The binder covers a surface formed by an exposed strand edge, a neighboring helix and nearby loops of the bacterial Tol-Pal system-associated acyl-CoA thioesterase.

Target sequence: MASTDDRNRVTDGDQNSPRESSRGWFEDGEHVLPLRVYYEDTDAAGIVYYANYLKFAERARTEMIRCLGVEHRPLMAGAGVAFAVRSCAAEYLQPARLDDRIVVRTRIDKAGGATLNATQRVFRVDGDDGETELVELKIRLACIDKNQRPARMPADIRKAVAALMAN

Starting minibinder: GETLTFVVKAGDETVTVEITFDGDTASVRIDRPEDRAMWDKALALVDALLRERGIRRLKIDLYAPDAFPGTSTAPFPPERD

Backbone model:
């Protein structure tokens, strides 16, 4: 077996190392996107605007769909389709504050040919104490083409979603 | 519940925001939410109202009027298998 001297550098051997932040990762059937709360996300008191949780959730959904692509090209640019929000329900439990490290966890609850329903939860990372749930969102999505007309979800993404939900 | 209606303007464009309050729940309808600048202004108004009233639950129905030019008021395709 090869020497362990390379152990002085932690590597995992794929493009999306566990815990790398730009795309997030999948864990137990959920997509996890780590974010940091920046000054621009907050009001004068350092509290995240309620509406910005919707923006965090949108970014998380975008990164999840990118991670589900079986080809190494962005779905939205290559396939000419996008997901549009049909409805959103949010429950605000506790605020996020400036400099918080948060994660958005996205689970797909239901999938049709052109639709997805998802639950997204925003957690504050509490160091060694785990996570505190801050906001829960229920999202209903529809797939649309470049002319904003209804479109069937591309087959590769439909298969990836089905595989994710089976876990 | 109390219902408030606002018109948010950016240049020549407007968006109508209708908010209904019922206890600690706010239900929001936003017409034409696809202009990013208009959307951001509408969300800022909504945010201020939510905080002022101590809202814990927000429901938003979104309409994309340009999704089907010249068709019904249904903004998105229905759910289906």
């Amino acid at each position: 077996m090869a020497s362990t001297d390379d152990r002085n550098r932690v590597t995992d051997g794929d493009q999306n190392s566990p815990r790398e932040s730009s795309r997030g990762w999948f864990e137990d059937g959920e997509h996890v996107l780590p974010l940091r709360v920046y000054y621009e996300d907050t009001d004068a008191a350092g509290i995240v605007y309620y509406a910005n949780y919707l923006k965090f959730a949108e970014r998380a959904r975008t990164e999840m769909i990118r991670c589900l692509g079986v080809e190494h090209r962005p779905l939205m640019a290559g396939a000419g389709v996008a997901f549009a929000v049909r409805s959103c329900a949010a429950e605000y439990l506790q605020p996020a504050r400036l400099d918080d490290r948060i994660v958005v966890r996205t689970r797909i609850d239901k999938a049709g040919g052109a639709t997805l329903n998802a639950t997204q939860r925003v957690f504050r990372v509490d160091g060694d104490d785990g996570e505190t749930e801050l906001v829960e969102l229920k999202i209903r999505l529809a797939c649309i083409d470049k002319n904003q007309r209804p479109a069937r979800m591309p087959a590769d993404i439909r298969k990836a979603v089905a595989a994710l939900m089976a876990n | 519940g109390e219902t408030l209606t606002f018109v948010v303007k950016a240049g020549d464009e407007t968006v109508t925001v209708e908010i209904t309050f019922d206890g600690d729940t706010a239900s929001v309808r936003i017409d034409r939410p696809e202009d990013r600048a208009m959307w951001d202004k509408a969300l800022a108004l909504v945010d201020a109202l939510l905080r002022e009233r101590g809202i814990r639950r927000l429901k938003i129905d979104l309409y994309a009027p340009d999704a089907f030019p010249g068709t019904s008021t249904a903004p998105f395709p229905p759910e289906r298998d």

Initially, the binder's fourth strand pairs with the target's strand at Arg86, Cys88 and Ala90, while its helix lies against target Tyr49, Tyr50, Ala51 and Lys55. Structures and mutation effects come from computational predictions of the interface, not from measurements. Each mutant is compared with the baseline, the best design so far. All mutations are in the binder.

## Mutant 1

E34G+L43F+L50A is predicted to diminish binding. In the binder's helix, Phe43 keeps leucine's contact with target Ala51 and adds Leu54, while the smaller Ala50 still meets target Tyr50. Gly34 loses a faint loop contact with target Gln148. The binder shifts, but these contacts offer no clear explanation, and the starting design remains the baseline.

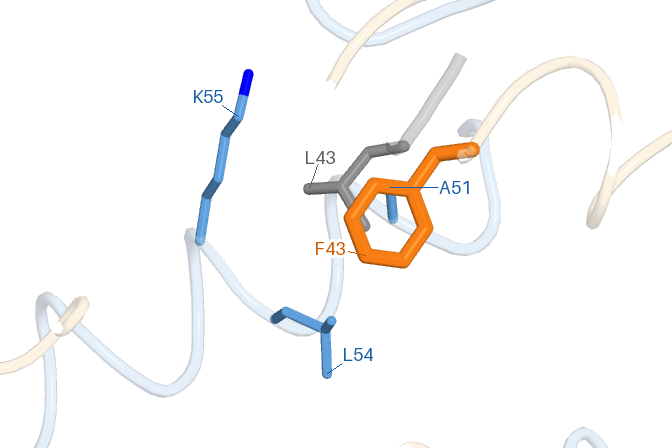
L43F beside target Ala51, Leu54 and Lys55, with the old side chain gray, the new one orange and target residues blue. Here and below, any dashes link polar atoms that lie close in one sampled model; the discussion ignores those that don't recur across predictions.

## Mutant 2

With P33Y+D47N+D61A, predicted binding gets a boost. Like the aspartate before it, helix residue Asn47 hydrogen-bonds to the backbone of target Tyr50 and Ala51, but it also bonds to Asn52. An amide can both donate and accept hydrogen bonds, which may suit this spot. Tyr33 gains a backbone hydrogen bond to target Gln148, while position 61 remains peripheral. In the shifted pose, binder Ile55 settles against target Tyr50 and Tyr92. This mutant becomes the baseline.

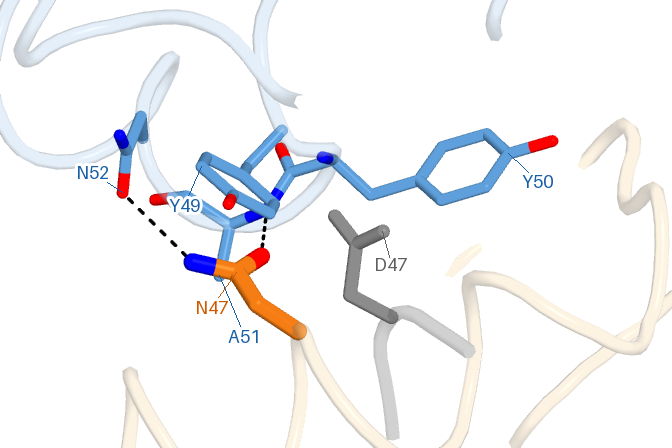
D47N with target Tyr49, Tyr50, Ala51 and Asn52.

## Mutant 3

R51I+L58Y+R80F is predicted to diminish binding sharply, leaving no reliable placement for the binder. Neither arginine has a stable target contact in the baseline, whereas strand residue Leu58 pairs with target Ala90 and rests against Tyr92. A bulkier tyrosine may crowd that junction. The mutations are dropped.

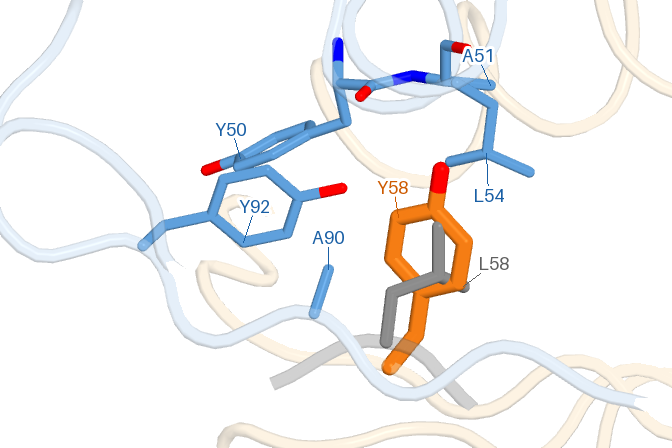
L58Y laid onto the baseline pose, near target Tyr50, Ala90 and Tyr92.

## Mutant 4

I55L+P78E+R80Q also greatly diminishes predicted binding. Binder Ile55, in a loop, touches both target Tyr50 and Tyr92; leucine keeps the Tyr50 contacts but loses Tyr92 as the pose moves. Side-chain branching may therefore matter here, although Glu78 also gives up proline's light touch on target Arg86. Position 80 stays out of contact. The baseline stands.

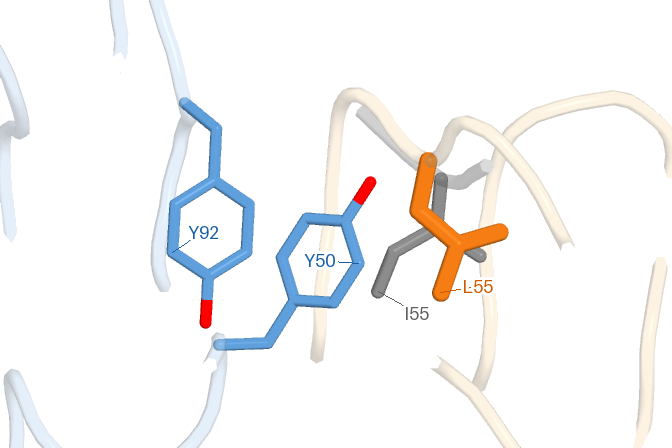
I55L beside target Tyr50 and Tyr92.

## Mutant 5

Y33L+E34P+P65F is predicted to boost binding. Leu33 trades a backbone hydrogen bond for packing against target Ala84 and Gln148, and Pro34 makes no lasting contact. Phe65 lies against target Arg86, whereas proline met Gln148. The shifted pose also brings binder Leu43 onto target Leu54. More nonpolar contact plausibly helps, and all three loop mutations enter the baseline.

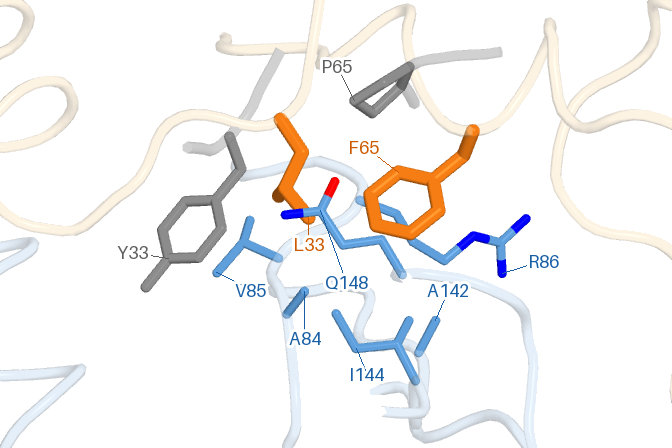
Y33L and P65F with target Ala84, Arg86, Ile144 and Gln148.

## Mutant 6

For K9R+L33Y+D40F, the prediction is diminished binding. Restoring Tyr33 keeps the contact with target Ala84 but loses Gln148. Phe40 leans on target Lys55, which aspartate now only grazes, and position 9 makes no stable contact. The binder moves and its Leu43 leaves target Leu54, a loss that may outweigh the new packing. The mutant is set aside.

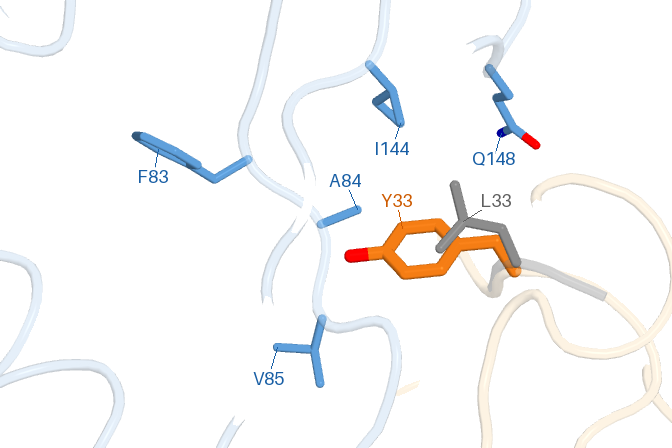
L33Y near target Ala84, Ile144 and Gln148.

## Mutant 7

A large drop in predicted binding follows L33F+D40Y+F76Q. Phe33 adds a contact with target Ile144, and Tyr40 meets target Lys55 and hydrogen-bonds to Glu58. However, Gln76 loses phenylalanine's packing on target Ala142 and Pro150. Binder Leu43 also leaves target Leu54 and Lys55, and binder Ile55 stops packing against target Tyr50. New contacts apparently cannot make up for the established ones, so the baseline holds.

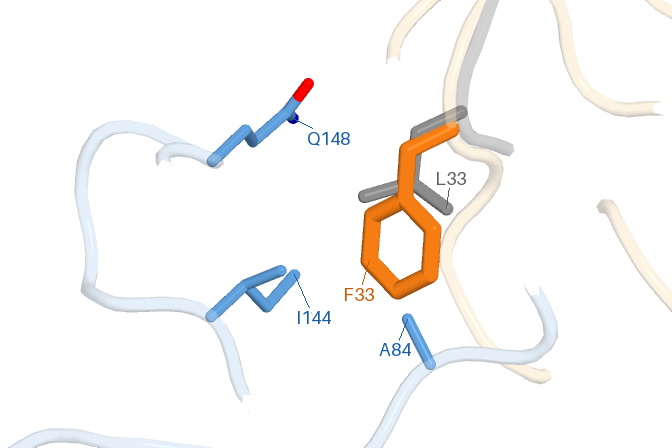
L33F with target Ala84, Ile144 and Gln148.

## Mutant 8

L43A+L50M+G54P is expected to diminish binding severely. Binder Leu43 spans target Ala51, Leu54 and Lys55, but alanine only brushes Ala51. Met50 reaches target Tyr92 as well as Tyr50, while binder Ile55 loses both. Proline, far more constrained than glycine, may distort the loop just before Ile55. None of these mutations is kept.

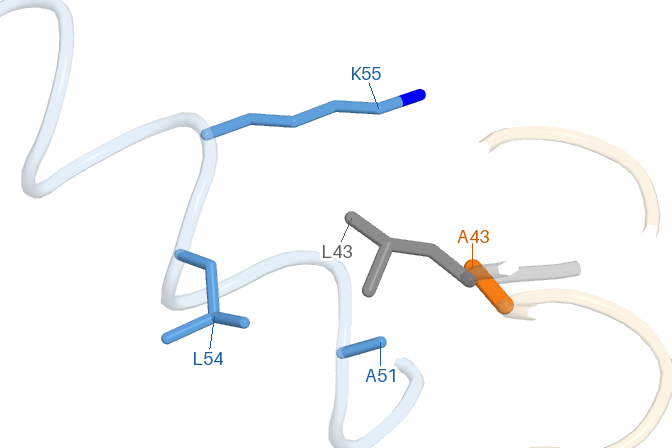
L43A facing target Ala51, Leu54 and Lys55.

## Mutant 9

D40E+F65L+F68Y leaves predicted binding essentially unchanged. The longer Glu40 forms a salt bridge with target Lys55. Meanwhile, loop positions 65 and 68 give up their packing on target Arg86 and Pro150, respectively, and only skim Gln148. The gain and losses may cancel, and the baseline is retained.

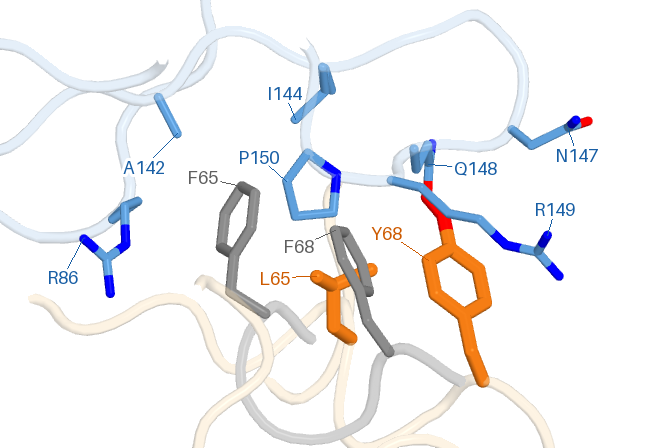
F65L and F68Y near target Arg86, Gln148 and Pro150.

## Mutant 10

L43F+I60L+P69L is predicted to diminish binding markedly. Phe43 retains target Ala51 and Leu54 but not Lys55. Leu60 keeps its strand pairing with target Cys88 and adds side-chain contact, while position 69 stays clear. As the pose shifts, binder Arg36 loses its salt bridge to target Glu58, and binder Asn47 its bond to target Asn52. The larger side chain at 43 may displace the helix. The baseline stays.

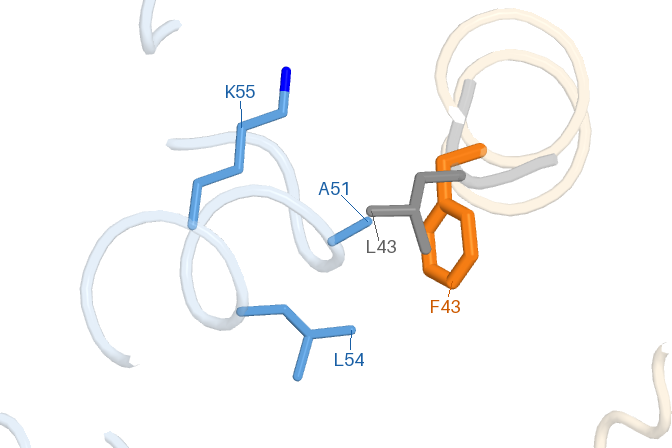
L43F against target Ala51, Leu54 and Lys55.

## Mutant 11

Predicted binding diminishes steeply with I60N+P69D+E79N. Asn60 loses the backbone bond to target Cys88, which passes to binder Ala61, suggesting that the strand slips. Asparagine favors strands less than isoleucine does. Asn79 also forfeits a salt bridge with target Arg152, while position 69 still makes no stable contact. This mutant is discarded.

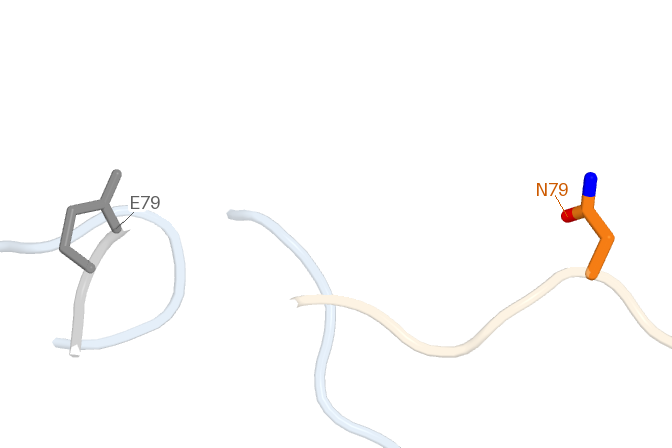
E79N, with the old binder laid onto the new pose and no target residue close enough to draw.

## Mutant 12

N47M+R56V+I60G is predicted to diminish binding drastically, and no dependable pose emerges. Methionine cannot reproduce Asn47's side-chain hydrogen bonds. Binder Arg56 and Ile60 normally pair with the backbone of target Tyr92 and Cys88, and flexible glycine could loosen that strand. The causes cannot be separated, and the baseline is unchanged.

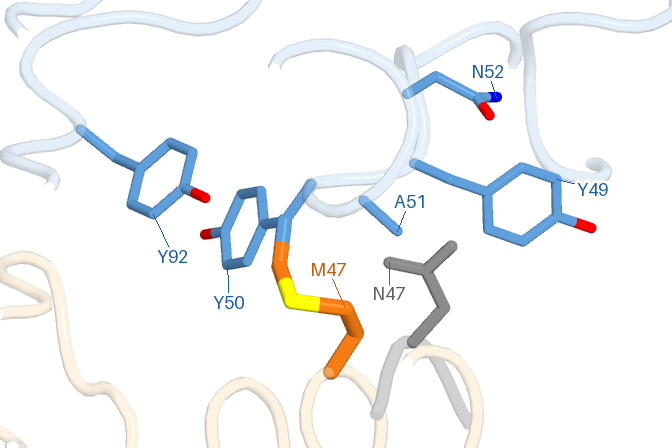
N47M near target Tyr49, Tyr50, Ala51 and Asn52.

## Mutant 13

A44D+I60V+L62V brings a predicted boost in binding. Where alanine had no stable contact, helix residue Asp44 forms a salt bridge with target Lys55. Val60 and Val62 preserve the backbone bonds to target Cys88 and Arg86, although Val62 loses leucine's side-chain packing. Valine favors strands, and its smaller size may help binder Trp39 reach target Val85, as it now does. This is the new baseline.

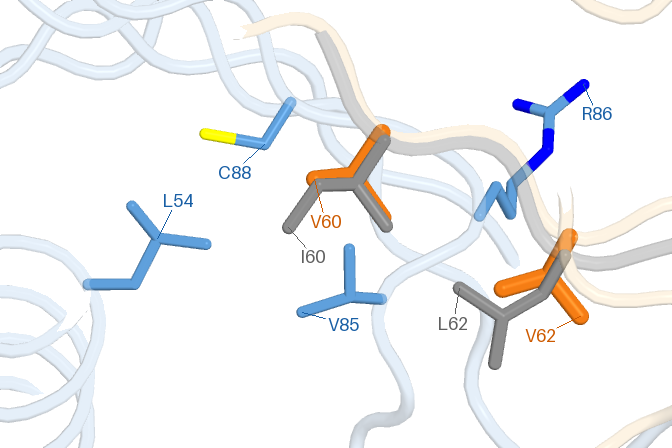
I60V and L62V with target Leu54, Val85, Arg86 and Cys88.

## Mutant 14

V60E+F65E+F68L greatly diminishes computed binding, with no trustworthy pose. In the baseline, Val60 pairs with target Cys88, Phe65 covers target Arg86, Ala142 and Ile144, and Phe68 covers target Ala142 and Pro150. Burying glutamates at these largely nonpolar sites is probably costly, even with Arg86 nearby. The mutations are not adopted.

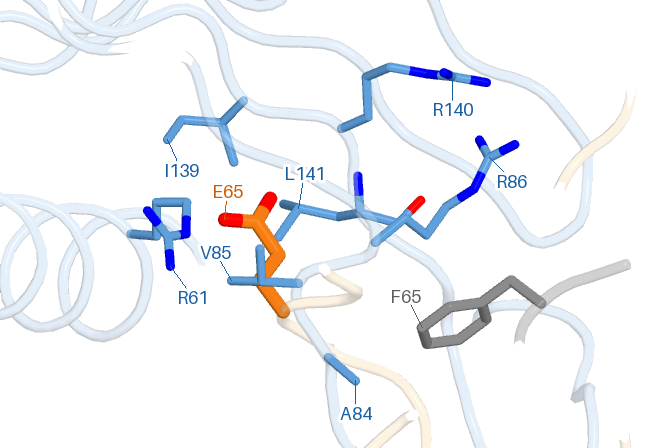
F65E laid onto the baseline pose, near target Ala84, Val85 and Arg86.

## Mutant 15

With L33H+R36E+N47I, binding is predicted to diminish heavily, and the binder's position becomes uncertain. Histidine replaces the leucine resting on target Ile144 and Gln148. Glu36 reverses the charge that pairs with target Glu58, and Ile47 lacks asparagine's hydrogen-bonding amide. Any of these could contribute, and the baseline remains.

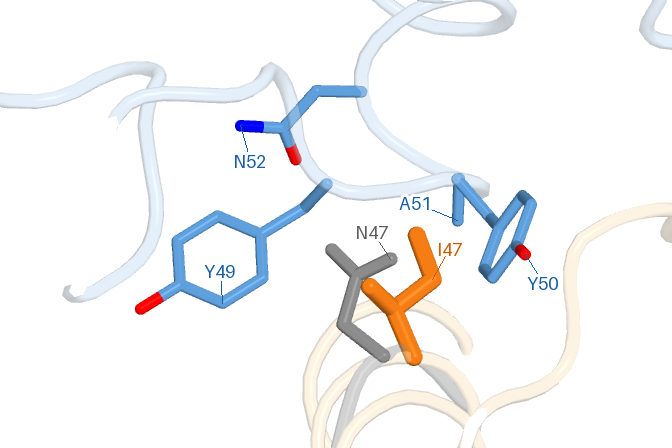
N47I laid onto the baseline pose, beside target Tyr49, Tyr50, Ala51 and Asn52.

## Mutant 16

L50K+T71R+F76Y is predicted to diminish binding substantially. Lys50 abandons leucine's packing on target Tyr50, and loop residue Arg71 brings positive charge near target Arg86 and Arg140, where repulsion is likely. Phe76 has no stable contact in this baseline; tyrosine reaches target Ala89, but the pose shifts and binder Ile55 loses target Tyr92. The mutant is not carried forward.

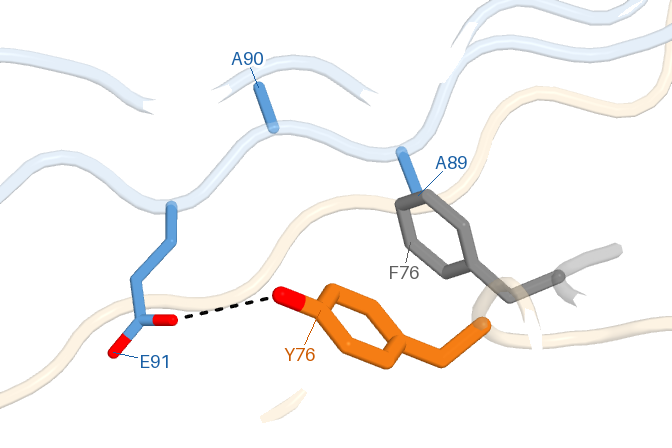
F76Y near target Ala89, Ala90 and Glu91, with the old binder laid onto the new pose.

## What the predictions favor

The best design is mutant 13, which also carries the mutations retained from mutants 2 and 5. Its interface is modelled with confidence, and it is predicted to bind far better than the starting design.

Final sequence: GETLTFVVKAGDETVTVEITFDGDTASVRIDRLPDRAMWDKALDLVNALLRERGIRRLKVAVYAFDAFPGTSTAPFPPERD

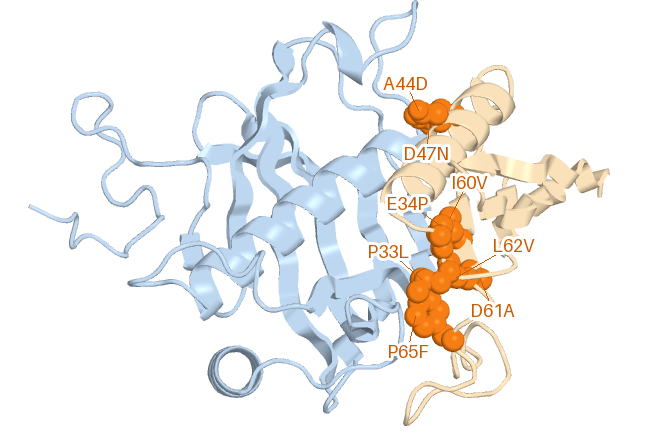
The final complex, with the target pale blue, the binder pale orange and side chains that differ from the start as orange spheres.

Because mutations come in groups, individual preferences remain inferences. Along the target's strand edge, the predictions favor backbone pairing through binder positions 56, 58, 60 and 62, with valine or isoleucine at 60 and leucine at 58. Around target Tyr50 and Tyr92, they favor aliphatic packing from binder Leu50, Ile55 and Leu58.

At the target's helix, the preferred binder residues are a hydrogen-bonding asparagine at 47 and a medium-sized leucine at 43. Complementary charges flank these contacts: binder Arg36 meets target Glu58, Asp44 meets target Lys55, and Arg56 and Arg57 meet target Glu91. Binder Leu33, Phe65 and Phe68 cover the patch around target Ala142, Ile144 and Pro150, though 65 and 68 appear to tolerate some change.

The predictions argue against nonpolar replacements at binder position 47, alanine or phenylalanine at 43, polar residues or glycine at 60, and positive charge near target Arg86. They also disfavor extra bulk that gains a local contact while unseating the helix or Ile55.